# Substitutions in a nanobody against a cupin type-2 domain-containing protein

An arginine on one of the target's helices lay against two loops of the starting nanobody, with further arginines on either side of it. The target was a cupin type-2 domain-containing protein, possibly a single domain of it. All structures and binding changes described here were predicted by computation, not observed in experiments.

Target sequence: MPAIAFETYRSYDDDRFVAEEAFGSDRAKVVCGYFEPGQFIPVHAPDSDVVVSVRSGTGVVREGETTHRVGPGDVVAVAAGTARGVRADDDGRLEALLVTAPPPSDGDHRAVRTGLERGEFDPDAADDRTEEA

Starting nanobody: EVKLVESGGGLVQPGGSLRLSCAASGFTISTYLMGWYRQTPGKQRDLVADISSDGTPYYGDSVKGRFTISRDNTKNTVYLQMNSLKPEDTAVYYCAAAESKRYYYAYWGQGTQVTVSS

Co-folded model of the target and the binder:
């Protein structure tokens, strides 16, 4: 797959972010991410490096306990085993390219799917006993 | 129209067995991860088991060793064999399907009730 236009994969869903795989090999996976306002990839910690390159919009990228505010042109790299998540701000769409190396396992997708089903950006933080909503 | 239809639920005594089926129509499951969730009133849905498109299963800790998930792509159906059932397995069981390149479930069934009680 020598080249793609990011707009070729552009797709949005009302309920949750959209991730379209643009490239995959045994060593790396390239995903185009499309977020309506407030949508997110839940915090999870796969055994893969990830690079998040923001193409448009604003939001946050979680790296371990650090939250990076990001906008167009920003790049965040997160080492394997370190928690990461991506969240669009509430006032606009976010589009980002994500590269993972090696490609995540089904186990890594399971944690993301569970967090999305529960509506929890940081499922471990949601185990806080304060149930304040 | 896409549908997932669960069947095989019912009332069973502790220690008994049930086999749940989830028949898919409107799409083919061959490239989907298929899963079973369960929910009791007032609680979030819990993952029971899932099975990747290549046939690799996963089980939640509370059911590992007692439940077996399987898929039959030729019948477009996924199964959950539940053995050694306990009262805490009582729940509505839901089938779900996720495309391999998406991180969320695209389709959910309506659920089937499993009740384990003497």
């Amino acid at each position: 797959m020598p080249a793609i236009a990011f707009e070729t994969y552009r797709s949005y869903d009302d309920d949750r972010f959209v991730a379209e795989e643009a490239f995959g090999s045994d060593r790396a996976k390239v995903v185009c991410g499309y977020f309506e306002p407030g949508q997110f990839i839940p915090v999870h910690a796969p055994d893969s490096d990830v690079v998040v390159s923001v193409r448009s919009g604003t939001g946050v990228v979680r790296e371990g306990e650090t939250t990076h505010r990001v906008g167009p042109g920003d790049v965040v790299a997160v080492a394997a085993g370190t928690a990461r998540g991506v969240r669009a701000d509430d006032d606009g769409r976010l589009e980002a390219l994500l590269v993972t190396a090696p490609p995540p396992s089904d186990g890594d997708h399971r944690a993301v799917r569970t967090g999305l089903e529960r509506g929890e950006f940081d499922p471990d933080a949601a185990d806080d006993r304060t149930e304040e909503a | 129209e896409v549908k997932l239809v669960e069947s095989g639920g019912g009332l069973v005594q502790p220690g008994g067995s049930l086999r749940l089926s989830c028949a898919a129509s409107g799409f083919t499951i061959s490239t989907y991860l298929m899963g079973w969730y369960r929910q009791t009133p007032g609680k979030q849905r819990d993952l029971v088991a899932d099975i990747s498109s290549d046939g690799t299963p996963y089980y939640g800790d509370s059911v590992k060793g007692r439940f077996t998930i399987s898929r039959d792509n030729t019948k477009n159906t996924v199964y959950l064999q539940m053995n050694s059932l306990k009262p805490e397995d009582t729940a509505v069981y839901y089938c779900a399907a996720a495309e391999s390149k998406r991180y969320y479930y695209a389709y959910w069934g309506q659920g089937t009730q499993v009740t384990v009680s003497s």

Numbering is sequential along each chain and follows no antibody scheme. That arginine, target R113, touched binder L33 in CDR1 and Y105 in CDR3. Target R110 met binder L47, D50 and Y58, while target R118 met binder Q44 and D46.

Step 1. Y104R replaced a CDR3 tyrosine that rested against target R16. With this substitution included, the binder was predicted to underperform the running best, then the starting design. The variant could not be placed reliably, possibly because the new arginine was repelled by target R16.

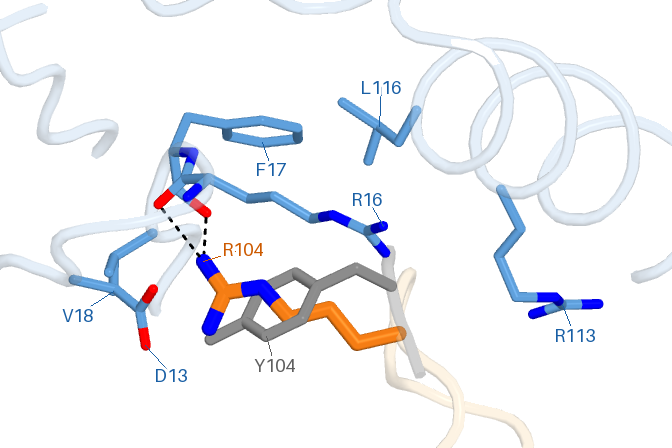
Y104R near target R16, F17 and L116, with the old side chain in gray, the new one in orange and target residues in blue. Only one of the repeated predictions is pictured each time, with dashes for its possible hydrogen bonds; the text follows the consensus of the predictions, so the two can differ.

Step 2. L33Y enlarged the CDR1 leucine that touched target R113. Checked in silico, it looked like a large downgrade. No dependable binding mode emerged, and the ring may have been too bulky for this position.

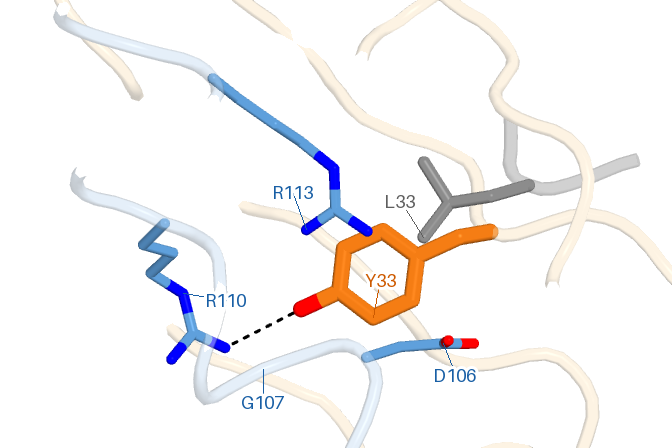
L33Y with target D106, R110 and R113.

Step 3. Y105L exchanged the CDR3 tyrosine lying against target R113 for leucine. The predictions suggested that the binder might well bind much as before, and the tyrosine was retained. Leucine also lay against target R113, so a sizeable nonpolar side chain appeared sufficient for that contact.

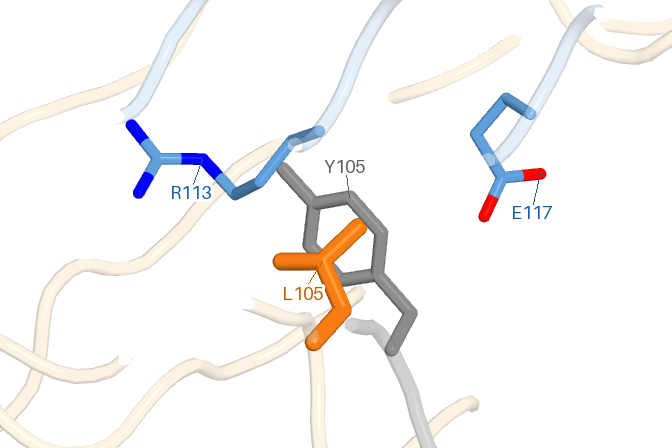
Y105L with target R113 and E117.

Step 4. Y58A removed the CDR2 ring that leaned on target R110. As long as it carried this alanine, the binder was expected to fall short of the running best. Its placement was uncertain, perhaps because a methyl group cannot cover an arginine as a ring can.

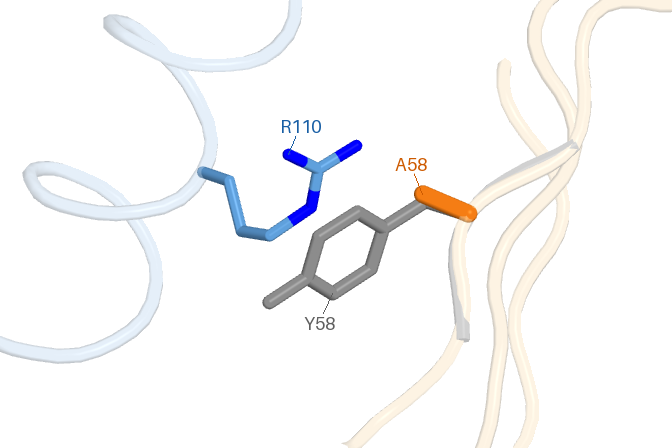
Y58A laid onto the earlier design's pose, with target R110.

Step 5. K101L replaced a CDR3 lysine that only grazed target E21. In silico it looked like a wash, and the lysine stayed. Leucine touched target S105 and D106, and its backbone formed hydrogen bonds to target D106 and H109. Such bonds need no particular side chain, which may explain the tolerance.

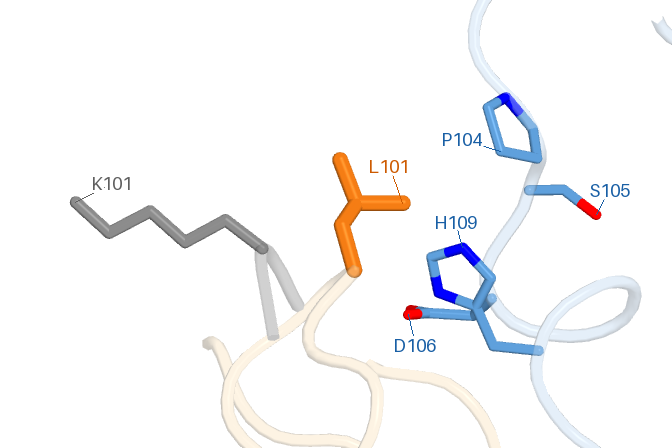
K101L with target S105, D106 and H109, the old binder laid onto the new pose.

Step 6. A106L enlarged a CDR3 alanine that had no persistent contact with the target. With it, the binder was predicted to bind more avidly, and the variant became the running best. Leucine made no steady contact either, but binder K101 gained a backbone hydrogen bond to target D106, and binder Y104 reached target F17 and L116. The benefit was probably indirect, perhaps through support for the shape of the loop.

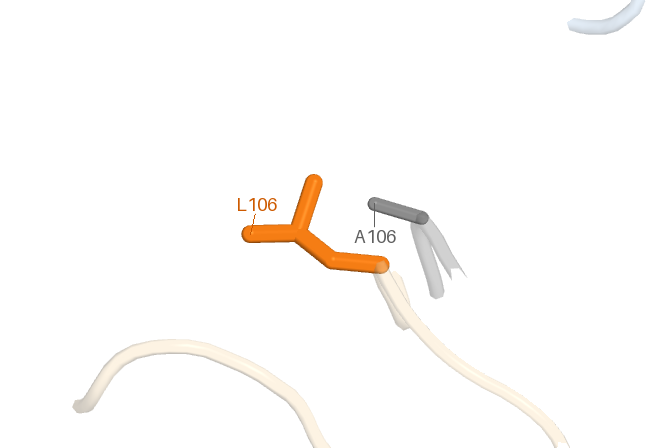
A106L, with no target residue close enough to be drawn.

Step 7. Y104W put a larger ring in place of the tyrosine that now touched target R16, F17 and L116. With tryptophan included, the binder was predicted to trail the running best by a wide margin. No convincing complex was obtained. Together with step 1, this suggested a space suited to both the size and the neutrality of tyrosine.

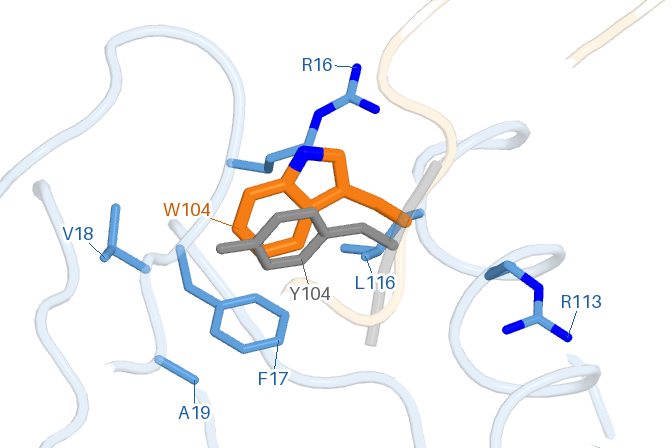
Y104W with target R16, F17, V18 and L116.

Step 8. Y105D introduced an acid where tyrosine lay against target R113. The computed result was a severe downgrade. A salt bridge might have seemed plausible, but the variant found no well-defined position. Aspartate probably lacked the nonpolar surface that tyrosine and leucine both offered.

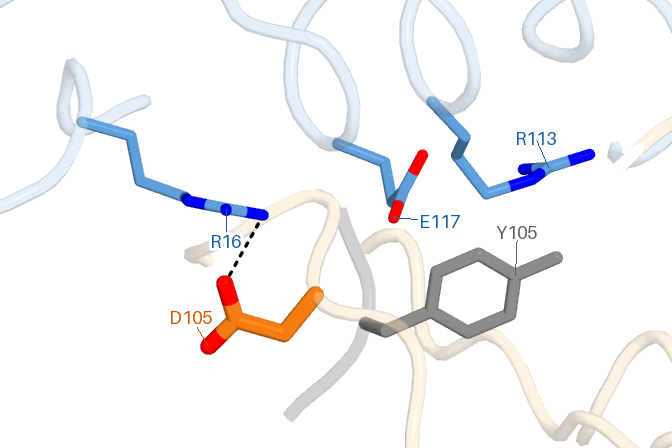
Y105D with target R16, R113 and E117.

Step 9. S52L replaced a CDR2 serine that just brushed target D106. With leucine, the binder was expected to bind far less avidly. Its orientation was unresolved, and a branched nonpolar group may have crowded the target's aspartate where a small hydroxyl had fitted.

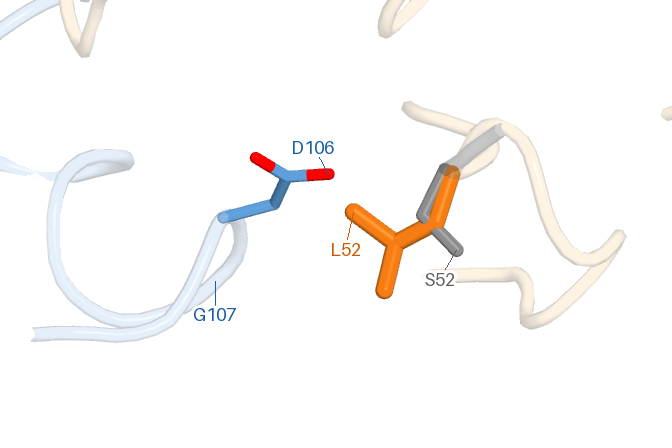
S52L laid onto the earlier design's pose, with target D106 and G107.

Step 10. Y103D replaced the CDR3 tyrosine set among target F17, A19, H109 and V112. As long as aspartate was present, the binder was predicted to underperform the running best. The new residue lost target A19, kept the other contacts and formed a hydrogen bond to target H109. Binder S52 gained contact with target D106, but binder Y104 lost target F17 and L116. The gains apparently did not repay the lost nonpolar packing.

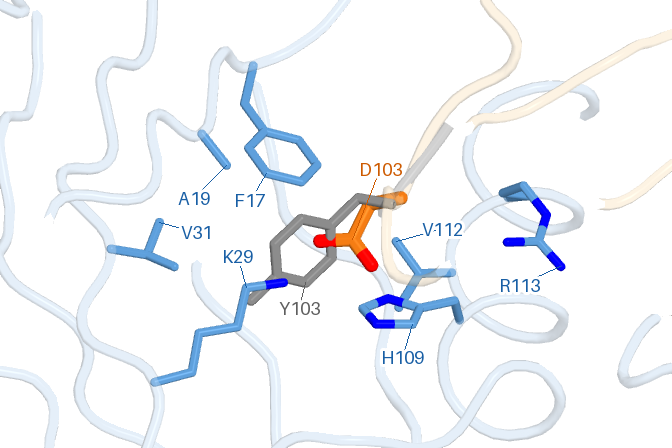
Y103D with target F17, A19, H109 and V112.

Step 11. Y105G removed the side chain that met target R113 altogether. Checked computationally, it looked like a major downgrade, and no trustworthy arrangement was found. This agreed with a need for bulk at the position, although glycine may also have loosened the loop.

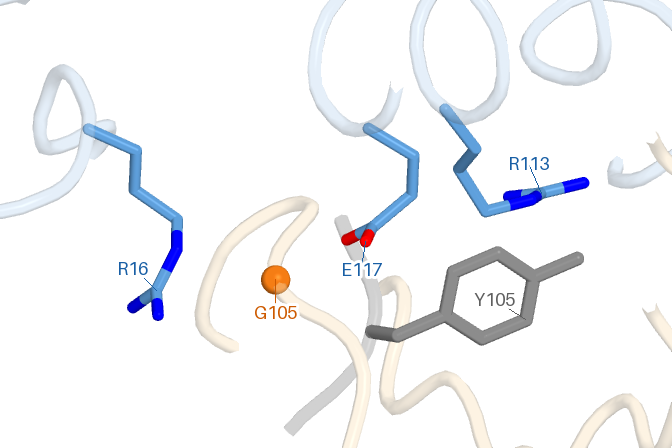
Y105G laid onto the earlier design's pose, with target R16, R113 and E117.

Step 12. Y58D placed an acid where the CDR2 tyrosine leaned on target R110. The modelled binder bound much less avidly and could not be positioned with confidence. As with alanine, loss of the ring was the likely cause, and a charge opposite to the arginine's did not compensate.

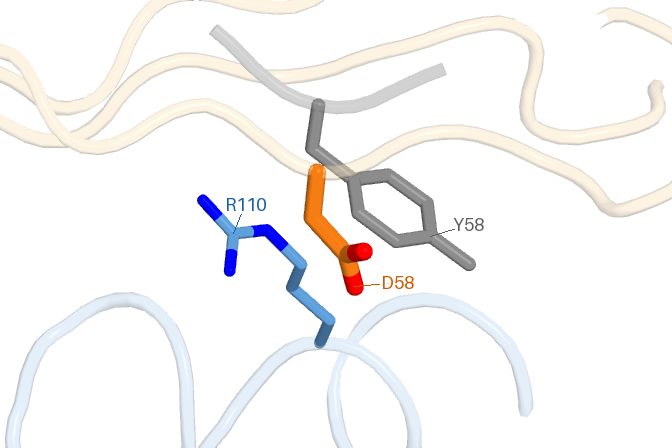
Y58D with target R110.

Step 13. R102S shortened a CDR3 arginine whose backbone formed hydrogen bonds to target H109 and R113. With serine included, the binder was predicted to outbind the running best by a wide margin, and the substitution was carried forward alongside A106L. Serine kept only the backbone bond to target H109. Target R113 instead gained a salt bridge to binder D50 and a hydrogen bond to binder Y105, while binder Y104 reached target V18. Removing a long, positive side chain may have let the loop settle against this arginine-rich surface.

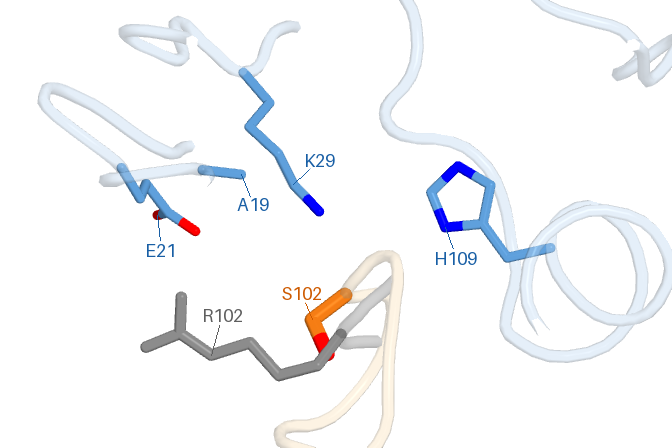
R102S with target A19, E21, K29 and H109.

Step 14. Y103T shortened the tyrosine that now contacted target F17, A19, V31, I41, H109 and V112. In silico it looked like a steep downgrade. Threonine reached only target H109 and V112. The backbone bond of binder S102 moved from target H109 to R113, binder D50 lost its salt bridge to target R113, and binder Y104 lost target V18. Threonine seemed too short to span the pocket between the helix and the strands.

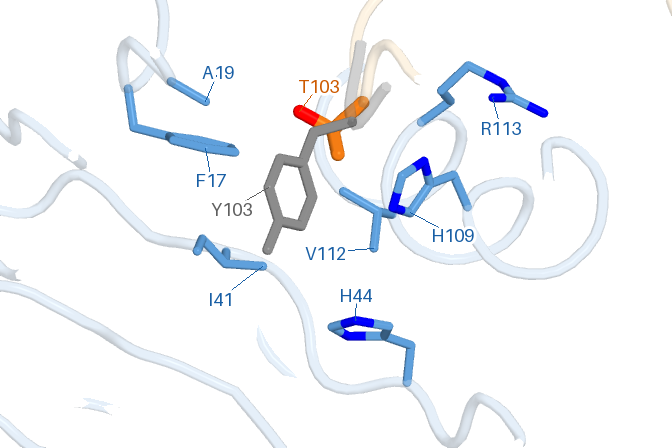
Y103T with target F17, A19, I41, H109 and V112.

Step 15. L33Y was applied to the new running best, in which the leucine touched target D106 and R113. With tyrosine, the binder was predicted to bind far less avidly. The ring kept both contacts and added a hydrogen bond to target R110, but target R113 lost its salt bridge to binder D50 and its hydrogen bond to binder Y105. The extra bulk probably disturbed that network.

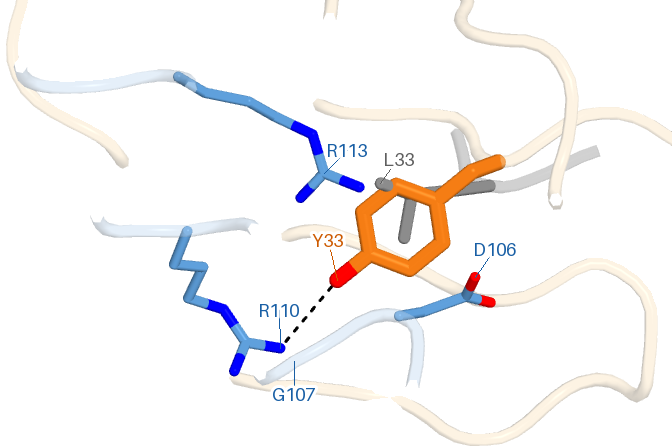
L33Y with target D106, G107, R110 and R113.

Step 16. Y103L put an aliphatic side chain in place of the tyrosine spanning the pocket from target H109 to I41. As long as it carried this leucine, the binder was expected to fall far short of the running best. Leucine held target F17, H109 and V112 but missed A19, V31 and I41 on the target's strands. Hydrophobicity without the reach of the ring appeared insufficient.

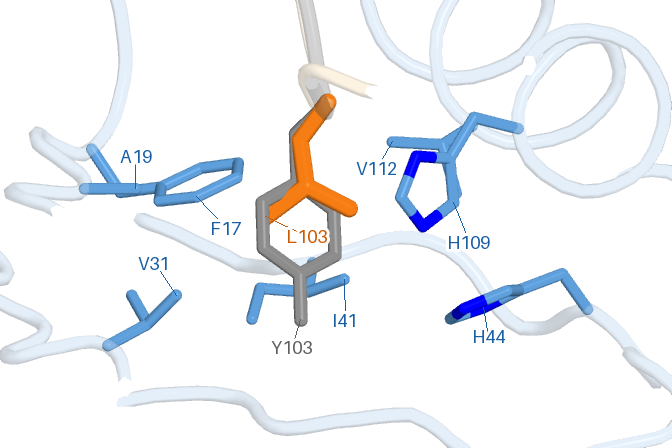
Y103L with target F17, A19, V31, I41, H109 and V112.

Step 17. Y103W replaced the same pocket tyrosine with a larger aromatic residue. Checked in silico, it looked like a downgrade, though a milder one than threonine or leucine. Tryptophan kept the pocket contacts except target I41 and formed a hydrogen bond to target H109, while binder Y104 lost target L116. The wider ring probably filled much of the pocket at some cost to its neighbour's fit.

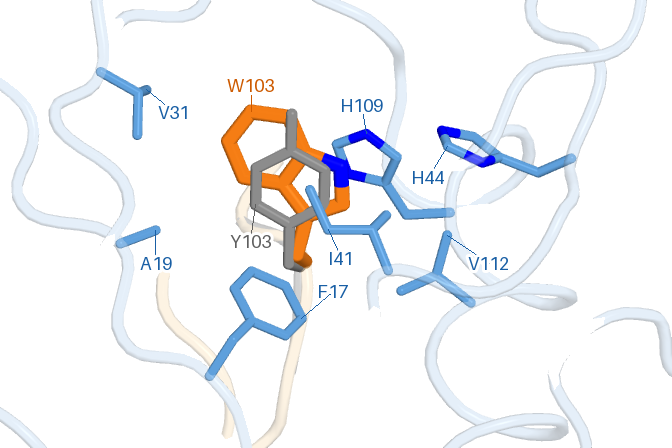
Y103W with target F17, A19, V31, I41, H109 and V112.

The best design overall was A106L/R102S, which was predicted to bind far better than the start and had a confidently modelled interface.

Final sequence: EVKLVESGGGLVQPGGSLRLSCAASGFTISTYLMGWYRQTPGKQRDLVADISSDGTPYYGDSVKGRFTISRDNTKNTVYLQMNSLKPEDTAVYYCAAAESKSYYYLYWGQGTQVTVSS

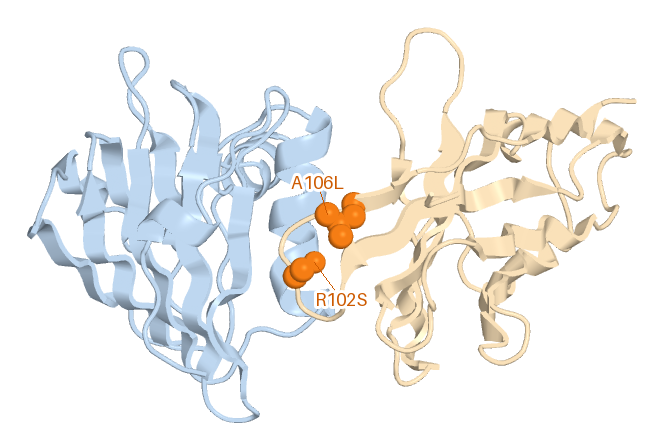
The whole final complex, with the target in pale blue, the binder in pale orange and the side chains changed by A106L/R102S as orange spheres.

Against this target, the predictions favored an interface built on the CDR3 tyrosines. Binder Y103 spanned the pocket lined by target F17, A19, V31, I41, H109 and V112, and it outranked aspartate, threonine, leucine and tryptophan. Binder Y104 covered target R16, F17, V18 and L116, formed a hydrogen bond to the backbone of target A19, and was preferred to arginine or tryptophan. Binder position 105 needed bulk against target R113, with leucine matching tyrosine in the starting design.

Around this core, the predictions favored binder Y58 against target R110, leucine over tyrosine at binder position 33, and serine over leucine at position 52, where it formed a hydrogen bond to target D106. Binder D50, which was never varied, paired with target R110 and R113. Serine at binder position 102 and leucine at 106 were also favored, apparently because they improved the contacts of other residues. The changes to avoid were added bulk at binder positions 33, 52 and 104, and the exchange of interface tyrosines for small or charged residues, even for an acid facing a target arginine.